# Mutating a nanobody against phosphopantetheine adenylyltransferase

The starting design is a nanobody that sits against strands, helices and loops of phosphopantetheine adenylyltransferase from Actinomycetes, an enzyme of coenzyme A biosynthesis. All structures and outcomes here are computational predictions, not assay measurements.

Target sequence: MRRAVCPGSFDPLHNGHVEVIARASNLFDEIIVAVSTNYAKSHRFDADTRIEMIRETVSSLQGISVVPMGDGLLAEFCRKAGANAIIKGLRNTTDLNYEMPMAAMNRHLTGVETVFLPTDGRYAHLSSSLIKEVSQLGGDVSEFVPRAVMRRLAESTGA

Starting nanobody: QLQLQESGPGLVKPSETLSLTCTVSGGSVDSGTSDWSWIRQPPGKGLEWIGHIIGAEFTDYNPSLKNRVTISVDTSKNQFSLKLSSVTAADTAVYYCARTRGKRLYFDSRGQGTLVTVSS

Co-folded model of the target and the binder:
Amino acid sequence: MRRAVCPGSFDPLHNGHVEVIARASNLFDEIIVAVSTNYAKSHRFDADTRIEMIRETVSSLQGISVVPMGDGLLAEFCRKAGANAIIKGLRNTTDLNYEMPMAAMNRHLTGVETVFLPTDGRYAHLSSSLIKEVSQLGGDVSEFVPRAVMRRLAESTGA
Amino acid sequence: QLQLQESGPGLVKPSETLSLTCTVSGGSVDSGTSDWSWIRQPPGKGLEWIGHIIGAEFTDYNPSLKNRVTISVDTSKNQFSLKLSSVTAADTAVYYCARTRGKRLYFDSRGQGTLVTVSS
């Protein structure tokens, strides 16, 4: 059985993330979307809300679990979860330069490999920070986020 | 041969917590490659996935039930358990424990099921 982890903060989830998760689900028997619960970081949405948005969005896809990931090494999370690979989307060469050292370190720590998926060009400009900033200034981001995210952006009083 | 057996009360009062245990034999509940699941079938309806636990540690739950479900593992007894809080008559169903293959209703082993009725 081949199981892979798609890790991230997903604050919030956007269509670039969903596209990578969906493509990964076609390559592996199981995908674990591992949501960072690092309370030391400032997040727009709390971890439970982020997990809820992802679970609602991927509910129609097969072979996907959405679970909290606490503080600690991603490589160790993968070992405990029985995952053979980490999936990362790459938008550009800047992403690659950042992700290559992390992939090498994770392999050193536990032997887990990292698989990179080039991001669809339609989404290469997206980031959670950009989505948050544009939405907070009154911009319409509905083309770039799932409905579950758009609903929570509209409801947020702490935006 | 892997075998799963549900146990717990067949009758639960509204607003209380439904509690079931699954005893696993012929395999280890602590297996890192197994997803241990709870599934139910309400009267006259299809199977509904409640949730599962991965690697005896990481839980994922049906969003429609998320605030009420707890799944846990007791490795010393080779068991995993379901708690469903604040039950109503809508929670009356046959409850199954299962070993699933990552897809919510895709199991290769299942218990015989136990009827739990929520009634005052």
């Amino acid at each position: 059985m081949r199981r892979a982890v798609c890790p991230g903060s997903f604050d919030p989830l956007h269509n670039g993330h969903v596209e990578v998760i969906a493509r990964a689900s076609n390559l592996f028997d199981e995908i674990i979307v591992a949501v960072s619960t690092n309370y030391a970081k400032s997040h727009r949405f709390d971890a439970d809300t982020r997990i809820e948005m992802i679970r609602e969005t991927v509910s129609s896809l097969q072979g996907i679990s959405v679970v909290p990931m606490g503080d600690g090494l991603l490589a160790e999370f993968c070992r405990k979860a029985g995952a053979n690979a980490i999936i990362k989307g790459l938008r550009n060469t800047t992403d690659l330069n950042y992700e290559m050292p992390m992939a090498a370190m994770n392999r050193h720590l536990t032997g887990v490999e990292t698989v990179f998926l080039p991001t669809d060009g339609r989404y290469a400009h997206l980031s959670s920070s950009l989505i948050k900033e544009v939405s907070q200034l009154g911009g319409d981001v509905s083309e770039f986020v799932p409905r579950a995210v758009m609903r929570r952006l509209a409801e947020s009083t702490g935006a | 041969q892997l075998q799963l057996q549900e146990s717990g009360p067949g009758l639960v009062k509204p607003s209380e917590t439904l509690s079931l245990t699954c005893t696993v034999s012929g395999g280890s509940v602590d297996s890192g490659t197994s997803d241990w699941s709870w599934i139910r079938q309400p009267p006259g309806k299809g199977l509904e996935w409640i949730g599962h636990i991965i690697g005896a540690e990481f839980t994922d739950y049906n969003p429609s039930l998320k605030n009420r479900v707890t799944i846990s593992v007791d490795t010393s007894k080779n068991q995993f358990s379901l708690k469903l809080s604040s039950v109503t008559a809508a929670d009356t169903a046959v409850y199954y424990c299962a070993r699933t293959r990552g897809k919510r209703l895709y199991f290769d082993s299942r218990g015989q099921g136990t009827l739990v009725t929520v009634s005052s």

Residues are numbered sequentially along each chain, not by an antibody scheme.

CDR2 supplies most of the contacts. Its F58 rests against target V67, F77, K80 and A81, its I54 against I32 and A81, and its H52 hydrogen-bonds to S65. Binder D60 forms a salt bridge with target R55, which also meets the binder's P63 and T59 backbone. In CDR1, D35 pairs with target R3 and lies near target E30. In CDR3, R101 touches target M1, and the G102 backbone hydrogen-bonds to E30.

Each round mutates the reference, the best design so far, and is judged against it.

## Round 1: D35R

Predicted affinity increases greatly with D35R. The aspartate pairs with target R3 but faces the negative charge of target E30, whereas arginine forms a salt bridge with E30. Turning repulsion into attraction probably explains the gain. Hydrogen bonds also appear from the binder's T33 backbone to target R3, and from binder R104 to the target's I64 backbone. D35R is carried forward.

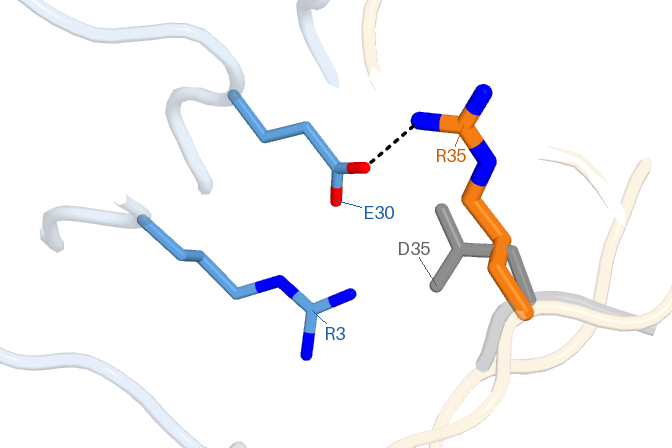
D35R, with the old side chain in gray, the new one in orange, and target R3 and E30 in blue. Throughout, dashed lines are the polar contacts of just the one model drawn; the text counts only contacts that most of the models share.

## Round 2: G32H+T33R

The CDR1 pair G32H+T33R is superior by the score. Glycine has no lasting contact, while histidine leans on target K80 and hydrogen-bonds to the target's R79 backbone. R33 retains the backbone bond to target R3 and adds a hydrogen bond to the target's G82 backbone. Both longer side chains reach new partners, so either could be responsible. Both join the reference.

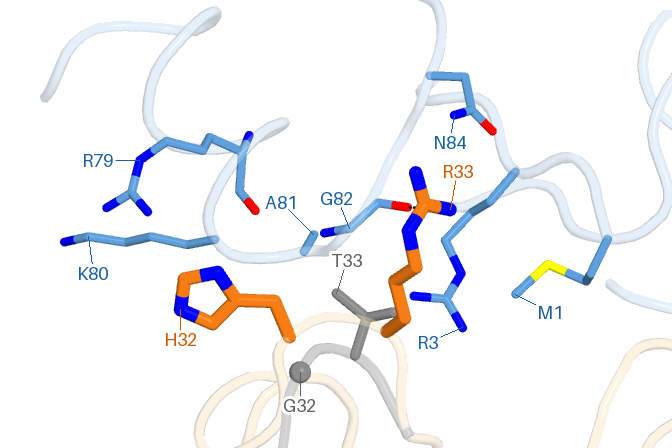
G32H+T33R near target R3, R79, K80 and G82.

## Round 3: S31D

S31D leaves predicted affinity essentially unchanged. Neither serine nor aspartate holds a contact with the target from this CDR1 position, so the added charge seems to have no partner. The reference keeps S31.

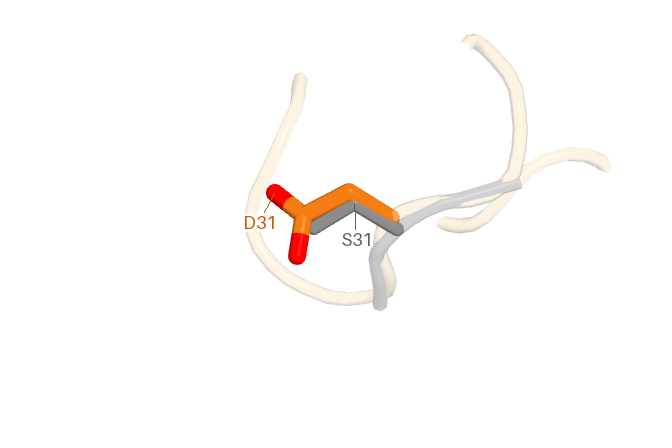
S31D, with no target residue near enough to draw.

## Round 4: G55W+D60L

By the score, G55W+D60L in CDR2 is far inferior. In the reference, G55 only grazes target K80. D60 pairs with target R55, fits against S65 and V66, and hydrogen-bonds to the V66 backbone. Leucine cannot make those polar bonds and tryptophan adds bulk, but the variant cannot be placed reliably, and the two effects cannot be separated. Neither mutation is kept.

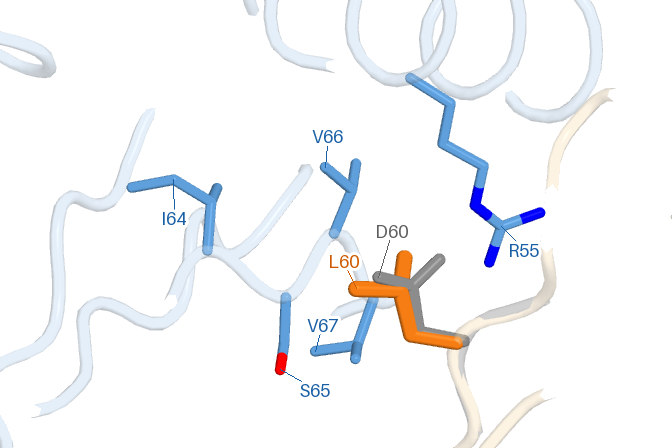
D60L, overlaid on the reference pose, beside target R55, S65 and V66.

## Round 5: D60R

With D60R alone, predicted affinity decreases sharply. The variant's placement is again uncertain, so its contacts are unknown. A plausible cause is that a positive side chain replaces the acidic partner of target R55, which is itself positive. D60 stays.

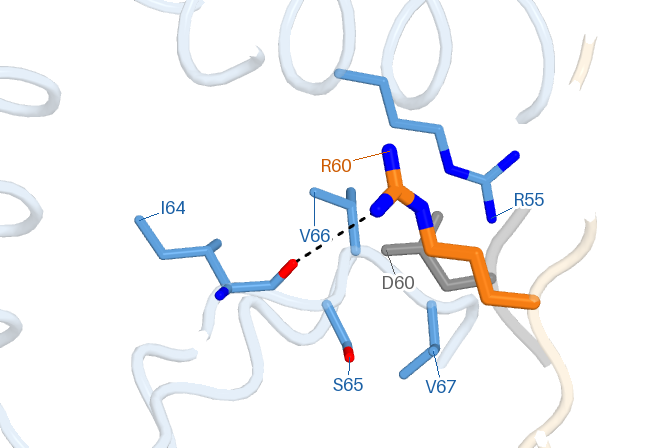
D60R with target R55 and the strand from I64 to V67.

## Round 6: Y61E

Y61E increases predicted affinity and enters the reference. Tyrosine and glutamate both merely brush target R55 from this CDR2 position, so the contacts do not explain the gain. Longer-range attraction between glutamate and that arginine is one possibility.

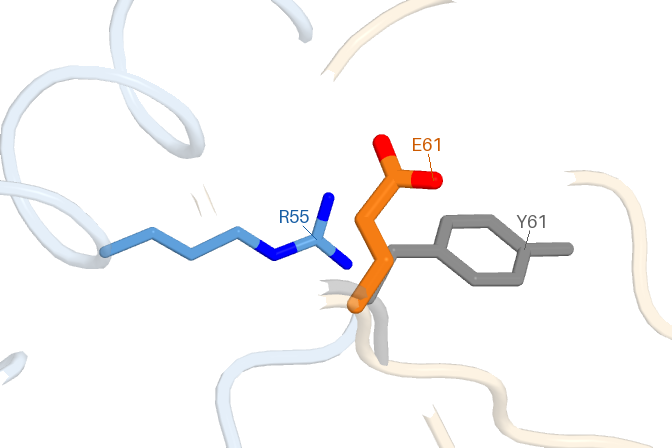
Y61E beside target R55.

## Round 7: H32Q+D60V

The H32Q+D60V variant is much inferior by the score. H32 rests on target K80, whereas glutamine only skims that area. V60 still touches target S65 but lacks the R55 salt bridge and the V66 contacts. Binder T59 and P63 also lose R55, and binder I54 loses target A81. The pattern suggests that CDR2 loosens without D60, although H32Q may contribute. Both mutations are dropped.

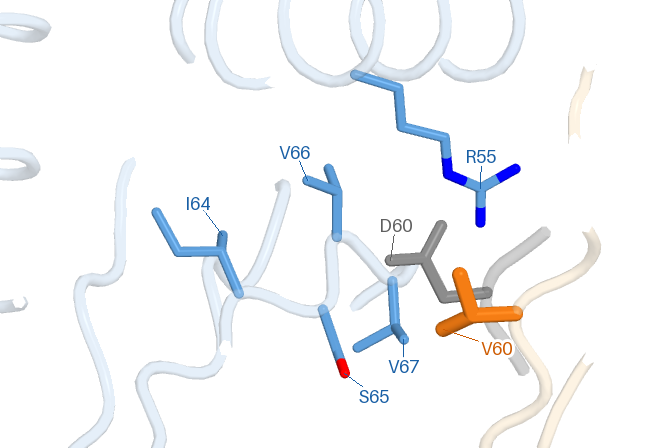
D60V facing target R55, S65 and V66.

## Round 8: H32Y+R33I

A large decrease in predicted affinity follows H32Y+R33I. Tyrosine keeps the contact with target K80 and adds packing and a hydrogen bond to R79. Isoleucine preserves the backbone bond to target R3 but lacks the hydrogen bonds that R33 now makes to the target backbone at M1 and G82. That loss may outweigh the added contacts, though neither mutation is tested alone. The reference stands.

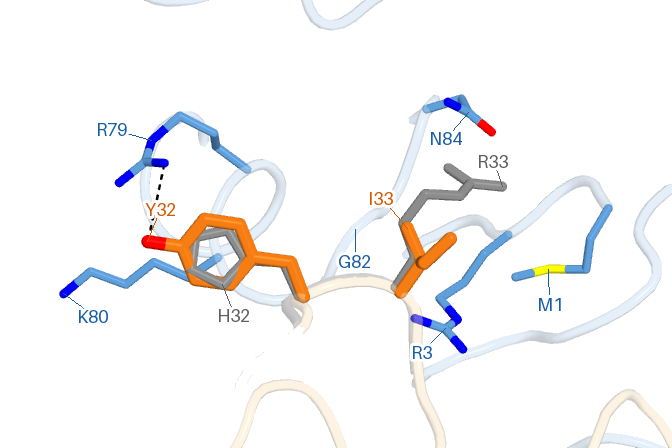
H32Y+R33I among target M1, R3, R79, K80 and G82.

## Round 9: R33K

R33K is about level with the reference by the score. Lysine keeps the backbone bond to target R3 and loses the bonds to M1 and G82. Those two bonds therefore look dispensable, which revises the reading of round 8: a long, positive side chain may matter more. R33 is retained.

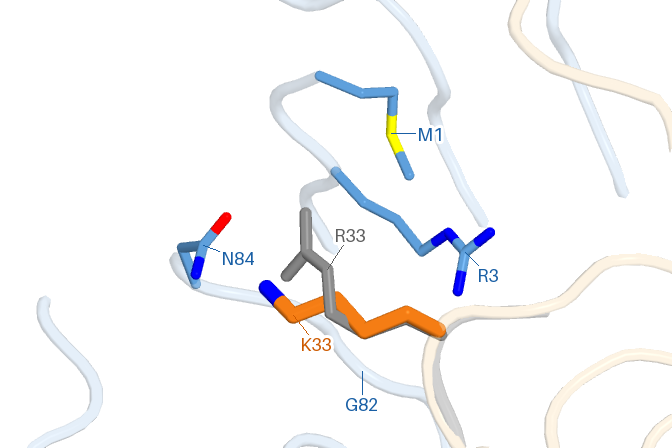
R33K near target M1, R3, G82 and N84.

## Round 10: R35E

Predicted affinity decreases steeply with R35E. The salt bridge to target E30 gives way to two neighboring negative charges. This mirrors round 1 and supports the inference that E30 favors a positive partner. R35 remains.

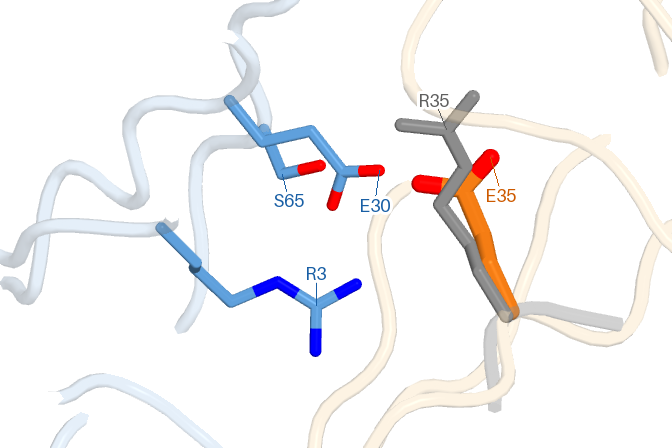
R35E with target R3, E30 and S65.

## Round 11: D60W+K103H

Together, D60W+K103H are far inferior by the score. In the reference, D60 holds target R55, and K103 in CDR3 lies against target Q62. No dependable binding arrangement emerges for the variant. Losing D60 is the likelier cause, given the earlier replacements there, but the effect of K103H is unresolved. Neither is adopted.

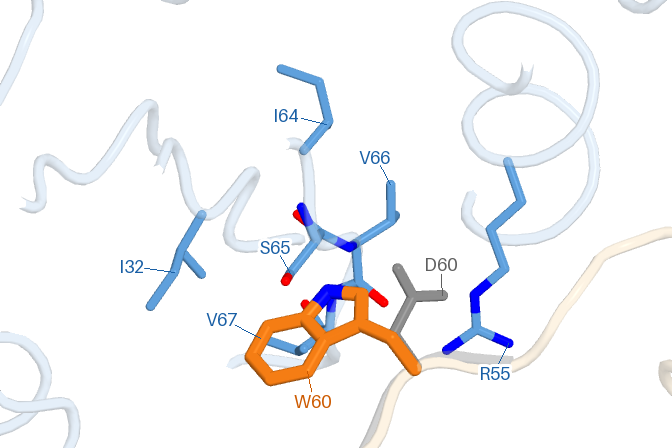
D60W, superimposed on the reference pose, near target I32, R55 and I64 to V67.

## Round 12: R33Y

R33Y decreases predicted affinity and is set aside. Tyrosine keeps the backbone bond to target R3 and lies against G82, without the hydrogen bonds to M1 and G82. Since lysine loses those same bonds at no evident cost, the missing charge or the ring's shape is a better explanation.

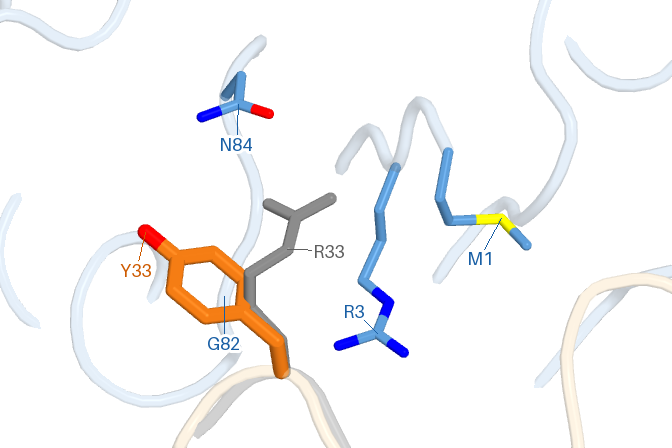
R33Y beside target M1, R3, G82 and N84.

## Round 13: G102A

G102A makes the design far inferior by the score. The hydrogen bond from this CDR3 backbone position to target E30 disappears, and alanine touches target D29 instead. Glycine permits tight approaches and unusual backbone angles, so even one methyl group may displace the loop. G102 is kept.

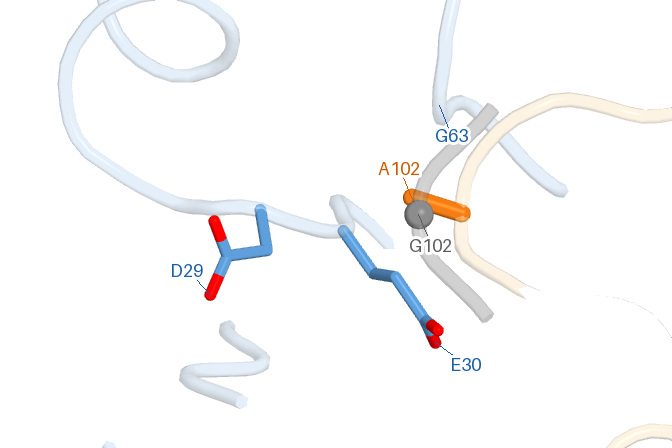
G102A near target D29, E30 and G63.

## Round 14: E57R

For E57R in CDR2, predicted affinity decreases greatly. Glutamate makes only glancing contact with target K80, while arginine presses against it and brings two positive charges together. Repulsion probably outweighs the extra packing. The reference retains E57.

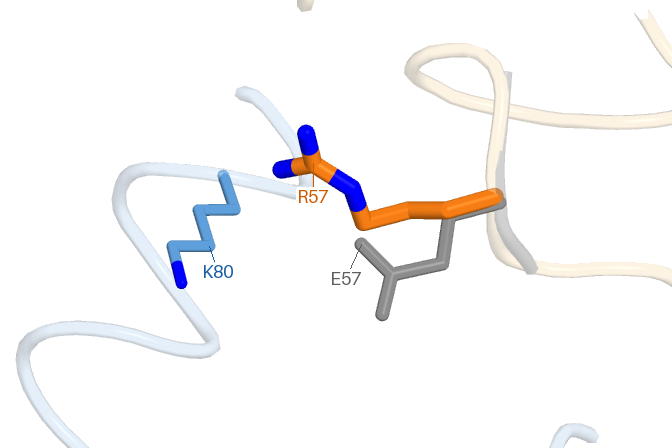
E57R next to target K80.

## Round 15: H32S

H32S makes no clear difference to predicted affinity. The histidine's contact with target K80 is replaced by a hydrogen bond from the serine's backbone to target R3, suggesting that the ring is not essential. The reference is unchanged.

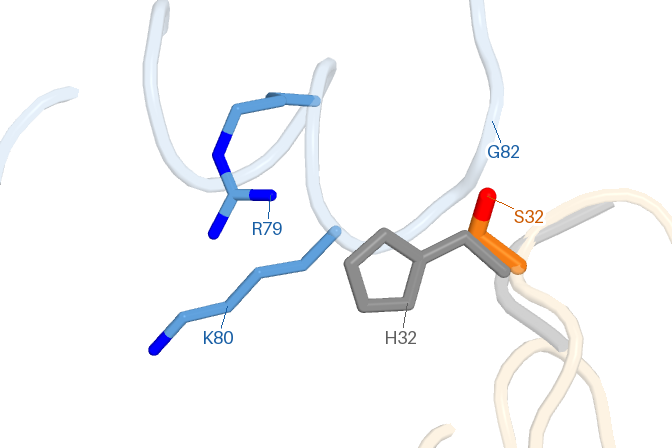
H32S with target R79, K80 and G82.

## The final design: G32H+T33R+D35R+Y61E

The best design is the reference established in round 6. It is far superior to the start by the score, and its interface is predicted with confidence.

Final nanobody: QLQLQESGPGLVKPSETLSLTCTVSGGSVDSHRSRWSWIRQPPGKGLEWIGHIIGAEFTDENPSLKNRVTISVDTSKNQFSLKLSSVTAADTAVYYCARTRGKRLYFDSRGQGTLVTVSS

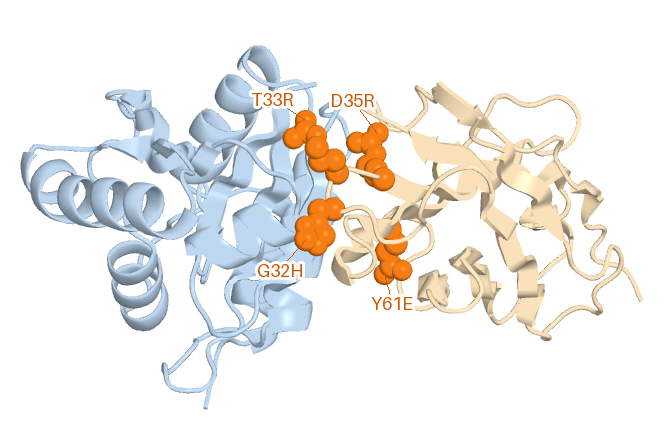
The final complex, with the target in pale blue, the binder in pale orange and the mutated side chains as orange spheres.

## What this target wants

The predictions favor matched charges at two anchors: binder R35 opposite target E30, and binder D60 opposite target R55. They also favor glycine at binder position 102, arginine or lysine at 33, and glutamate at 57 and 61. Binder H52, I54 and F58 provide hydrogen bonding and hydrophobic packing, though no mutation tests them. There is some freedom in CDR1, where position 31 accepts aspartate and 32 accepts serine.

The predictions argue against replacing D60, adding a side chain at 102, or placing an acid at 35, arginine at 57 or tyrosine at 33. On this surface, a suitable charge appears to count for more than added contact.